The target is the Gnk2-homologous domain of cysteine-rich repeat secretory protein 8 from Arabidopsis thaliana.

Target sequence: MATFCDDRLSDNFTQTSSYKANRETLLSSLRDRSSLGTYSNATIGLSPDTVYGMFLCRGDLTKTSCSDCVKTATLEITKNNNCTSRKTALIFYEECMVRYSNVSF

Starting minibinder sequence: SWKFAKVPEGMTEKEFLRKVFRDLGRMAKTLKSDAENEGDKDAAEDLKQLKQTMIEIFDSFNQPKLIELVKAEDFDKAIELLS

Co-folded model of the target and the binder:
Amino acid sequence: MATFCDDRLSDNFTQTSSYKANRETLLSSLRDRSSLGTYSNATIGLSPDTVYGMFLCRGDLTKTSCSDCVKTATLEITKNNNCTSRKTALIFYEECMVRYSNVSF
Amino acid sequence: SWKFAKVPEGMTEKEFLRKVFRDLGRMAKTLKSDAENEGDKDAAEDLKQLKQTMIEIFDSFNQPKLIELVKAEDFDKAIELLS
């Protein structure tokens, strides 16, 4: 498991920001969708607090294995680390990945 | 540019990069196989997104050889180079 974020200082948000709330809504949506397929994307919120996100599972995973991986990844991507307040982050597992950003991708 | 949020204790950033991208190379290889061998259009789009993400990160860590291999979709050599 490895987590990445953008190192530009201007890409931080405050803990009480609308962006943080939209990020949690986005990550929750990705968790829900991970039981339905091996890829999904979502967009939550309005400008300037729009959050874009996606998950991707290995194509050979069962729905249960994909859901378990994405659930873990969406919880870990925001855990206390050097990137917890960044507007962009990316987490990789052997079986899946999760990305969120303030810029469409 | 991308940076690691955390590197495991007792591991250098370079060692951790190698481990992470070896695992991603395996994911990319599986997606390529599904796209080519089964005609899975979703796997082809997933591979495109994964490649773009890998290239962004390799660029952030100044890994031009790995970028070349990812663009060529030579994931066997990418995994070997990282092993």

All structures and binding outcomes here are computed predictions, and none has been measured.

Trial 1 substitutes I to A at position 57 in the binder's second helix, where isoleucine rests against target F4, L90 and F92. May I ask whether this is bad news for binding?

Result: Yes, predicted binding weakens. The variant has no reliable placement, probably because alanine is too short to cover this hydrophobic patch.

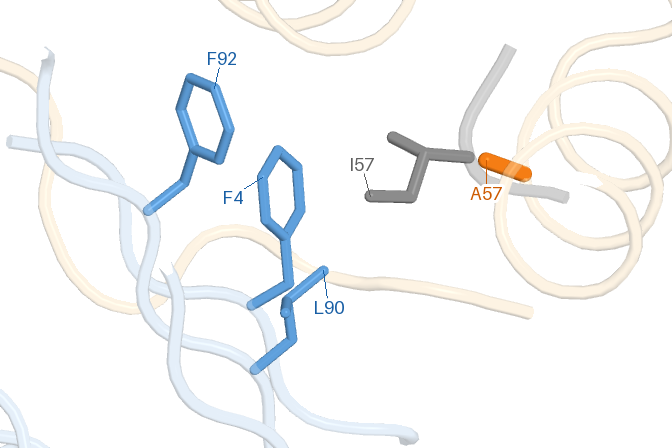
I to A at position 57, with the old side chain gray, the new one orange, and target F4, L90 and F92 blue. The close-ups each come from a single predicted structure, whose polar contacts are dashed; only those that persist from model to model count as bonds in the text.

Trial 2 makes A to S at position 5. This binder loop residue touches target T3, N81 and C83, and its backbone hydrogen-bonds to T3 and N82. Would the variant lose grip?

Result: Yes, its predicted grip probably loosens. Its placement is uncertain, but a hydroxyl may fit poorly here.

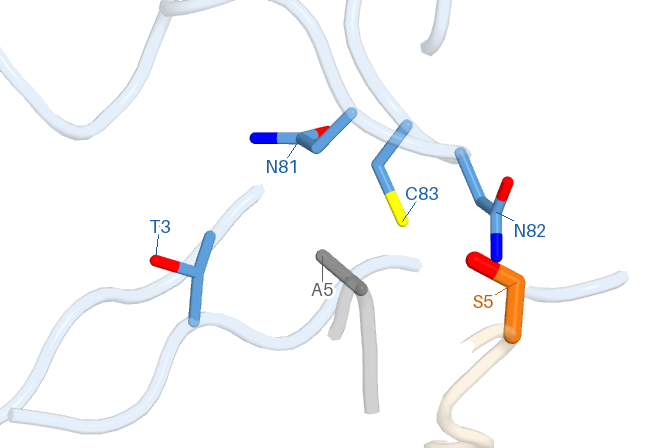
A to S at position 5, overlaid on the parent's pose, with target T3, N81, N82 and C83.

Trial 3 makes E to W at position 56, where the second helix forms a salt bridge with target R99. Does the variant bind less well than the parent?

Result: Yes, less well in the prediction. No dependable arrangement emerges, and losing the charge pair is a likely cause.

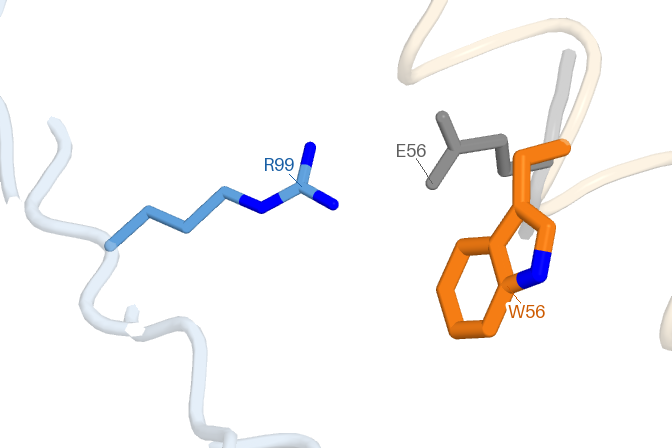
E to W at position 56, overlaid on the parent's pose, with target R99.

Trial 4 makes F to V at position 21, a first-helix site without consistent target contact. Would you keep it or drop it?

Result: Drop it; predicted binding suffers. Contacts do not explain this, and the variant's placement is unclear, though phenylalanine may support the binder's own fold.

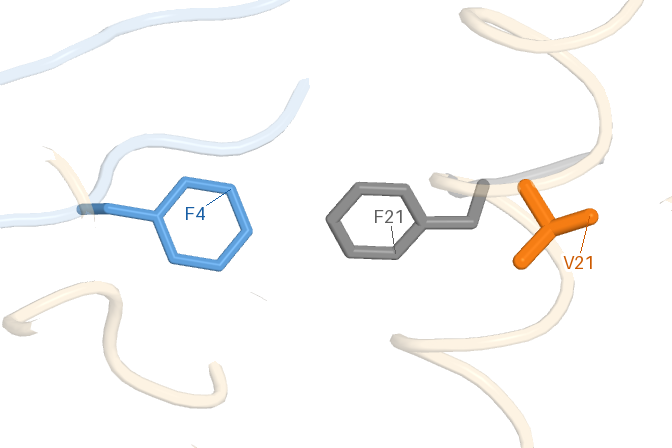
F to V at position 21, overlaid on the parent's pose, with target F4.

Trial 5 makes L to P at position 31, where the first helix grazes target L56. Is this bad news for binding?

Result: Yes, it is predicted to be. No clear bound arrangement appears, perhaps because proline, lacking a backbone NH, disrupts the helix.

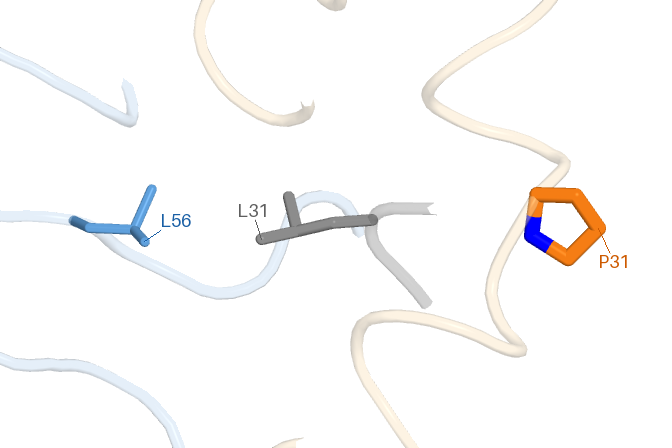
L to P at position 31, overlaid on the parent's pose, with target L56.

Trial 6 makes K to L at position 3 in the binder's strand. Lysine pairs its backbone with target C5 and lies against C5 and D7. Would the grip loosen?

Result: Yes, the modelled grip loosens. The variant cannot be placed reliably; lysine's positive charge may suit the acidic target D7.

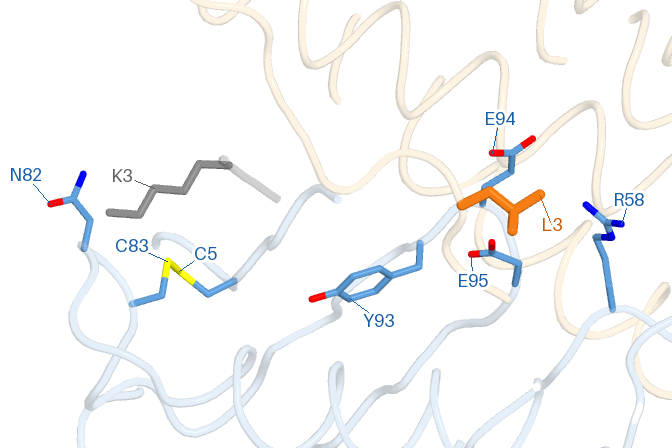
K to L at position 3, overlaid on the parent's pose, with target C5, R58, N82, C83 and Y93 to E95.

Trial 7 makes L to M at position 24, where the first helix meets target F92. Does the variant bind less well than the parent?

Result: No, it is predicted to bind far better and becomes the parent. Methionine keeps target F92 and adds F4, suggesting that its longer, flexible chain fits this aromatic patch better.

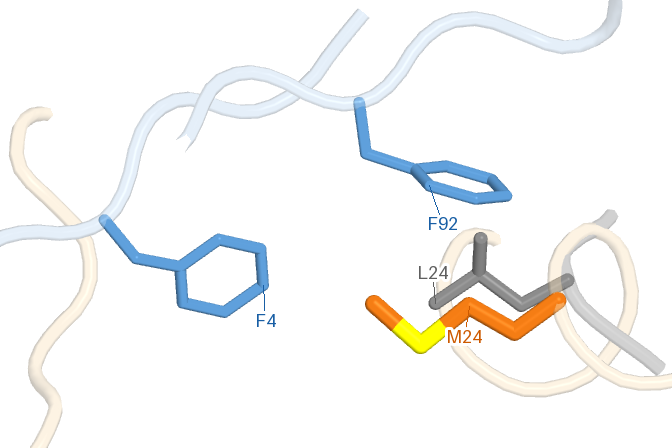
L to M at position 24, with target F4 and F92.

Trial 8 makes K to W at position 3, replacing the lysine beside target C5 and D7. Would you keep it or drop it?

Result: Drop it; predicted binding suffers greatly. Tryptophan touches target F4, C5, A89 and L90, but the D7 contact and the backbone bond to C5 disappear. The new packing apparently cannot make up for disturbed strand pairing.

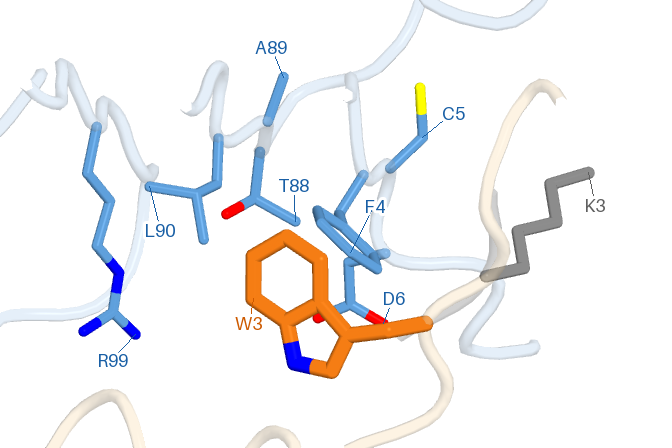
K to W at position 3, with target F4, C5, A89 and L90 among the residues shown.

Trial 9 makes D to V at position 23, a first-helix aspartate near the like-charged target E94. Might this be bad news for binding?

Result: Yes, very bad news in the prediction, with no trustworthy placement. Removing a repulsion would ordinarily help, so the contacts leave this unexplained.

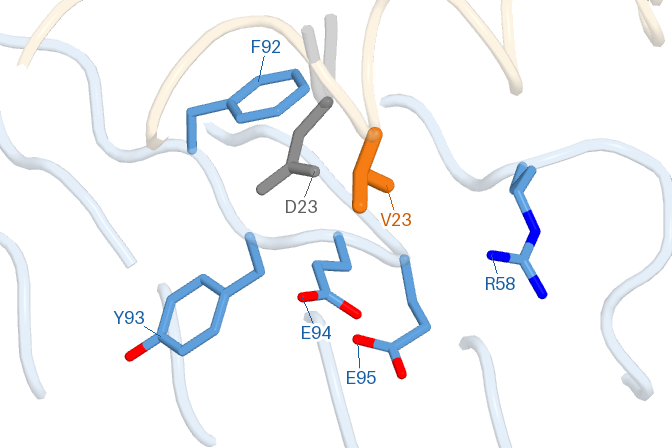
D to V at position 23, overlaid on the parent's pose, with target R58 and F92 to E95.

Trial 10 makes T to I at position 30, where the first helix touches target D60. Would the variant lose grip?

Result: No, its predicted grip is about the same, and the parent stays. Isoleucine touches target R58 instead, seemingly an even trade.

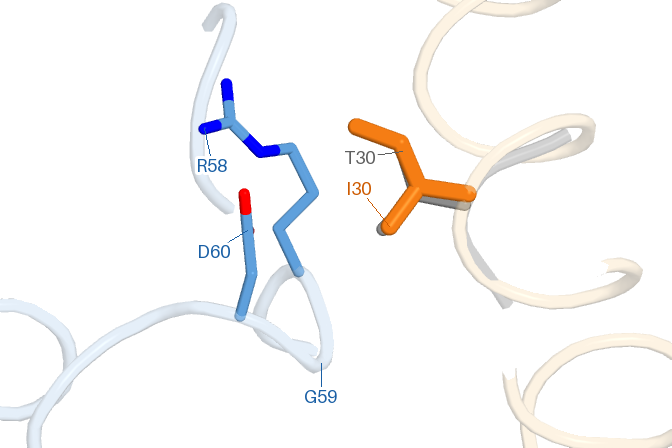
T to I at position 30, with target R58, G59 and D60.

Trial 11 makes V to E at position 20, where the first helix sits against target A2 and F4. Does the variant bind less well?

Result: Yes, far less well by computation. It finds no clear placement, probably because burying a charge against nonpolar residues is costly.

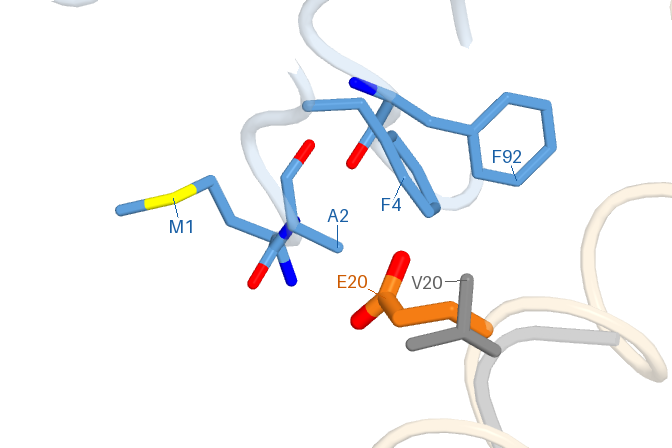
V to E at position 20, overlaid on the parent's pose, with target M1, A2, F4 and F92.

Trial 12 makes F to Q at position 61, replacing a second-helix ring that contacts target F4. Would you keep it or drop it?

Result: Drop it; predicted binding falls sharply. The bound arrangement is uncertain, and polar glutamine is likely a poor substitute for the ring's hydrophobic packing.

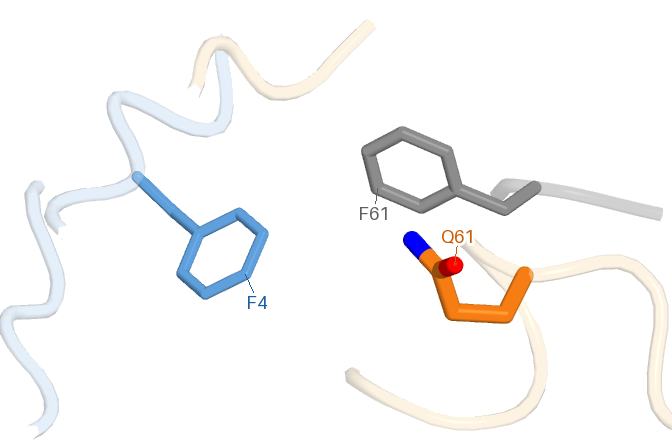
F to Q at position 61, with target F4.

Trial 13 makes A to E at position 5. In this parent, alanine touches target T3 and C83, with backbone bonds to T3 and N82. May I ask whether this is bad news?

Result: Yes, predicted binding is far weaker. Glutamate retains target T3 and touches N81, but loses C83 and the N82 bond. Together with the serine trial, this suggests a preference for a small nonpolar residue.

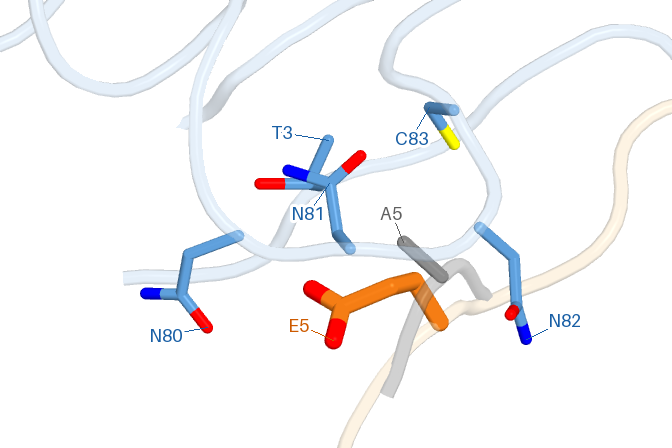
A to E at position 5, with target T3 and N80 to C83.

Trial 14 makes F to L at position 4, where the binder's strand meets target A2 and F4. Would the variant lose grip?

Result: No, its predicted grip tightens, and it becomes the parent. Leucine touches only target F4. Binder W2 gains target R99 and binder L17 gains target F4, while binder L50 loses target L56. The smaller side chain may let its neighbours settle closer.

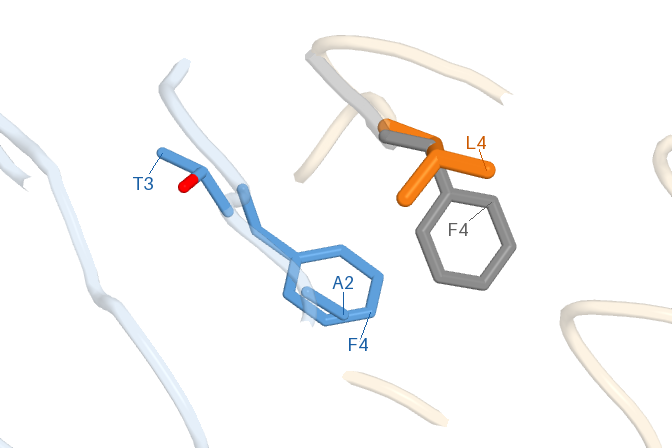
F to L at position 4, with target A2, T3 and F4.

Trial 15 makes E to A at position 45, where the second helix leans on target Y39. Does the variant bind less well?

Result: No, about as well in the prediction, so the parent stays. Alanine makes no lasting contact, suggesting that glutamate's contributes little.

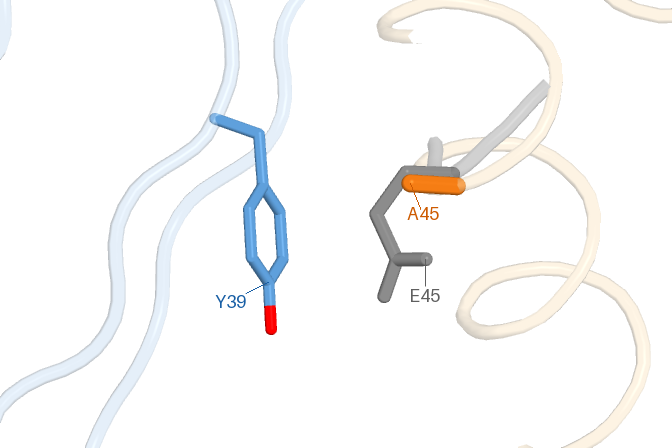
E to A at position 45, with target Y39.

Trial 16 repeats T to I at position 30 in the current parent, whose threonine only brushes target D60. Would you keep it or drop it?

Result: Either way; predicted binding hardly shifts, and threonine stays. Isoleucine lies against target R58 and D60, but these charged residues probably offer it little reward.

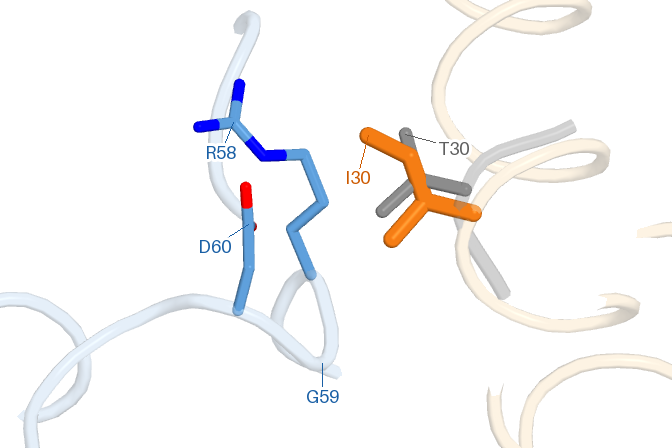
T to I at position 30, with target R58, G59 and D60.

Trial 17 makes D to G at position 46. This second-helix aspartate hydrogen-bonds to target T38 and touches L56. Is the substitution bad news for binding?

Result: No, it is good news for predicted binding, and the variant becomes the parent. Glycine only skims target Y39 and L56. Binder D23 gains contact with target E94, binder M27 reaches target L56, and binder T30 hydrogen-bonds to the target's G59 backbone, while binder L31 loses target R58. Removing a charged side chain may let the helices seat more snugly.

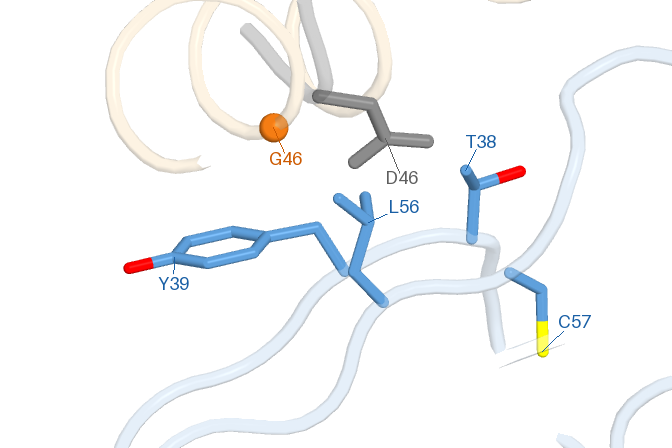
D to G at position 46, with target T38, Y39, L56 and C57.

Trial 18 makes L to V at position 31, where leucine now rests on target L56. Would the grip loosen?

Result: No, the modelled grip is much the same, and the parent stays. Valine keeps target L56, and binder Q49 gains target F105. Unlike proline, valine presumably leaves the helix intact.

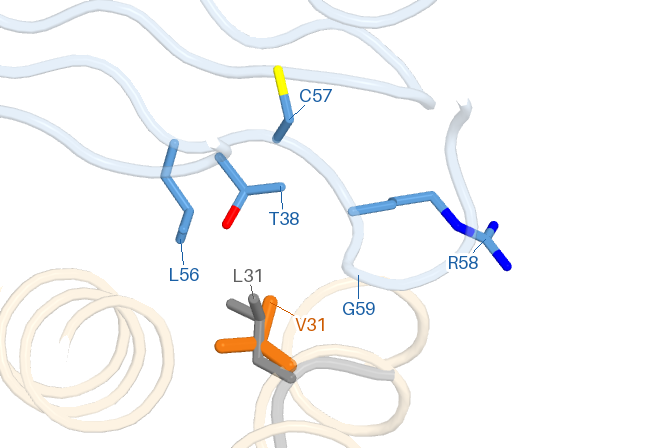
L to V at position 31, with target T38 and L56 to G59.

Trial 19 makes D to N at position 42, where the second helix lightly touches target G37 and Y39. Does the variant bind less well?

Result: No, it is expected to bind about as well, and the parent stays. Asparagine sits against target Y39, while binder K3 and D23 lose packing against target C5 and E94 respectively. These changes may cancel out.

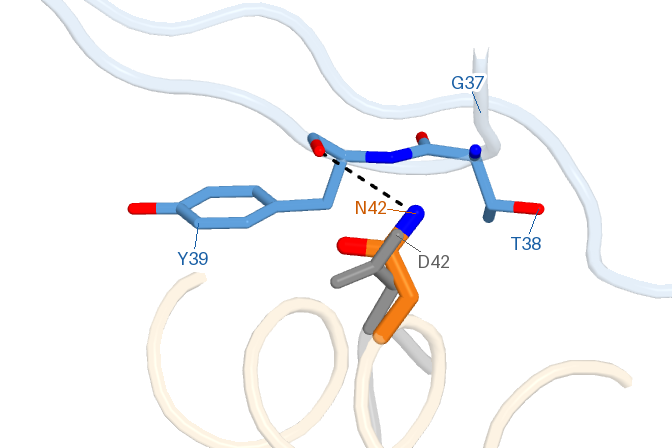
D to N at position 42, with target G37, T38 and Y39.

The best design comes from trial 17 and is predicted to bind far better than the start. It carries L to M at position 24, F to L at position 4 and D to G at position 46.

Final sequence: SWKLAKVPEGMTEKEFLRKVFRDMGRMAKTLKSDAENEGDKDAAEGLKQLKQTMIEIFDSFNQPKLIELVKAEDFDKAIELLS

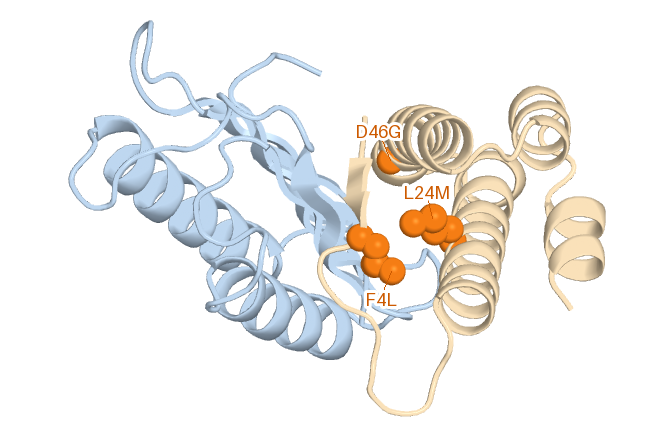
The final complex, with the target pale blue, the binder pale orange, and side chains that differ from the start as orange spheres.

What does this target want from a binder? The predictions favor hydrophobic cover over target F4, L90 and F92, supplied by binder W2, L4, L17, V20, M24, M27, I57 and F61. Fit matters more than bulk: methionine outdoes leucine at position 24, and leucine outdoes phenylalanine at position 4. They also favor backbone pairing with target T3, C5 and D7, with lysine at binder position 3 and alanine at 5, along with a glutamate at 56 facing target R99 and glycine over aspartate at 46.

Binder positions 30, 42 and 45 tolerate the substitutions tried, and 31 accepts valine. The predictions argue against polar residues at 20 or 61, shrinking I57, hydrophobic replacements for K3 or E56, glutamate at 5 and proline at 31. They also favor retaining binder F21 and D23, although target contacts do not reveal why.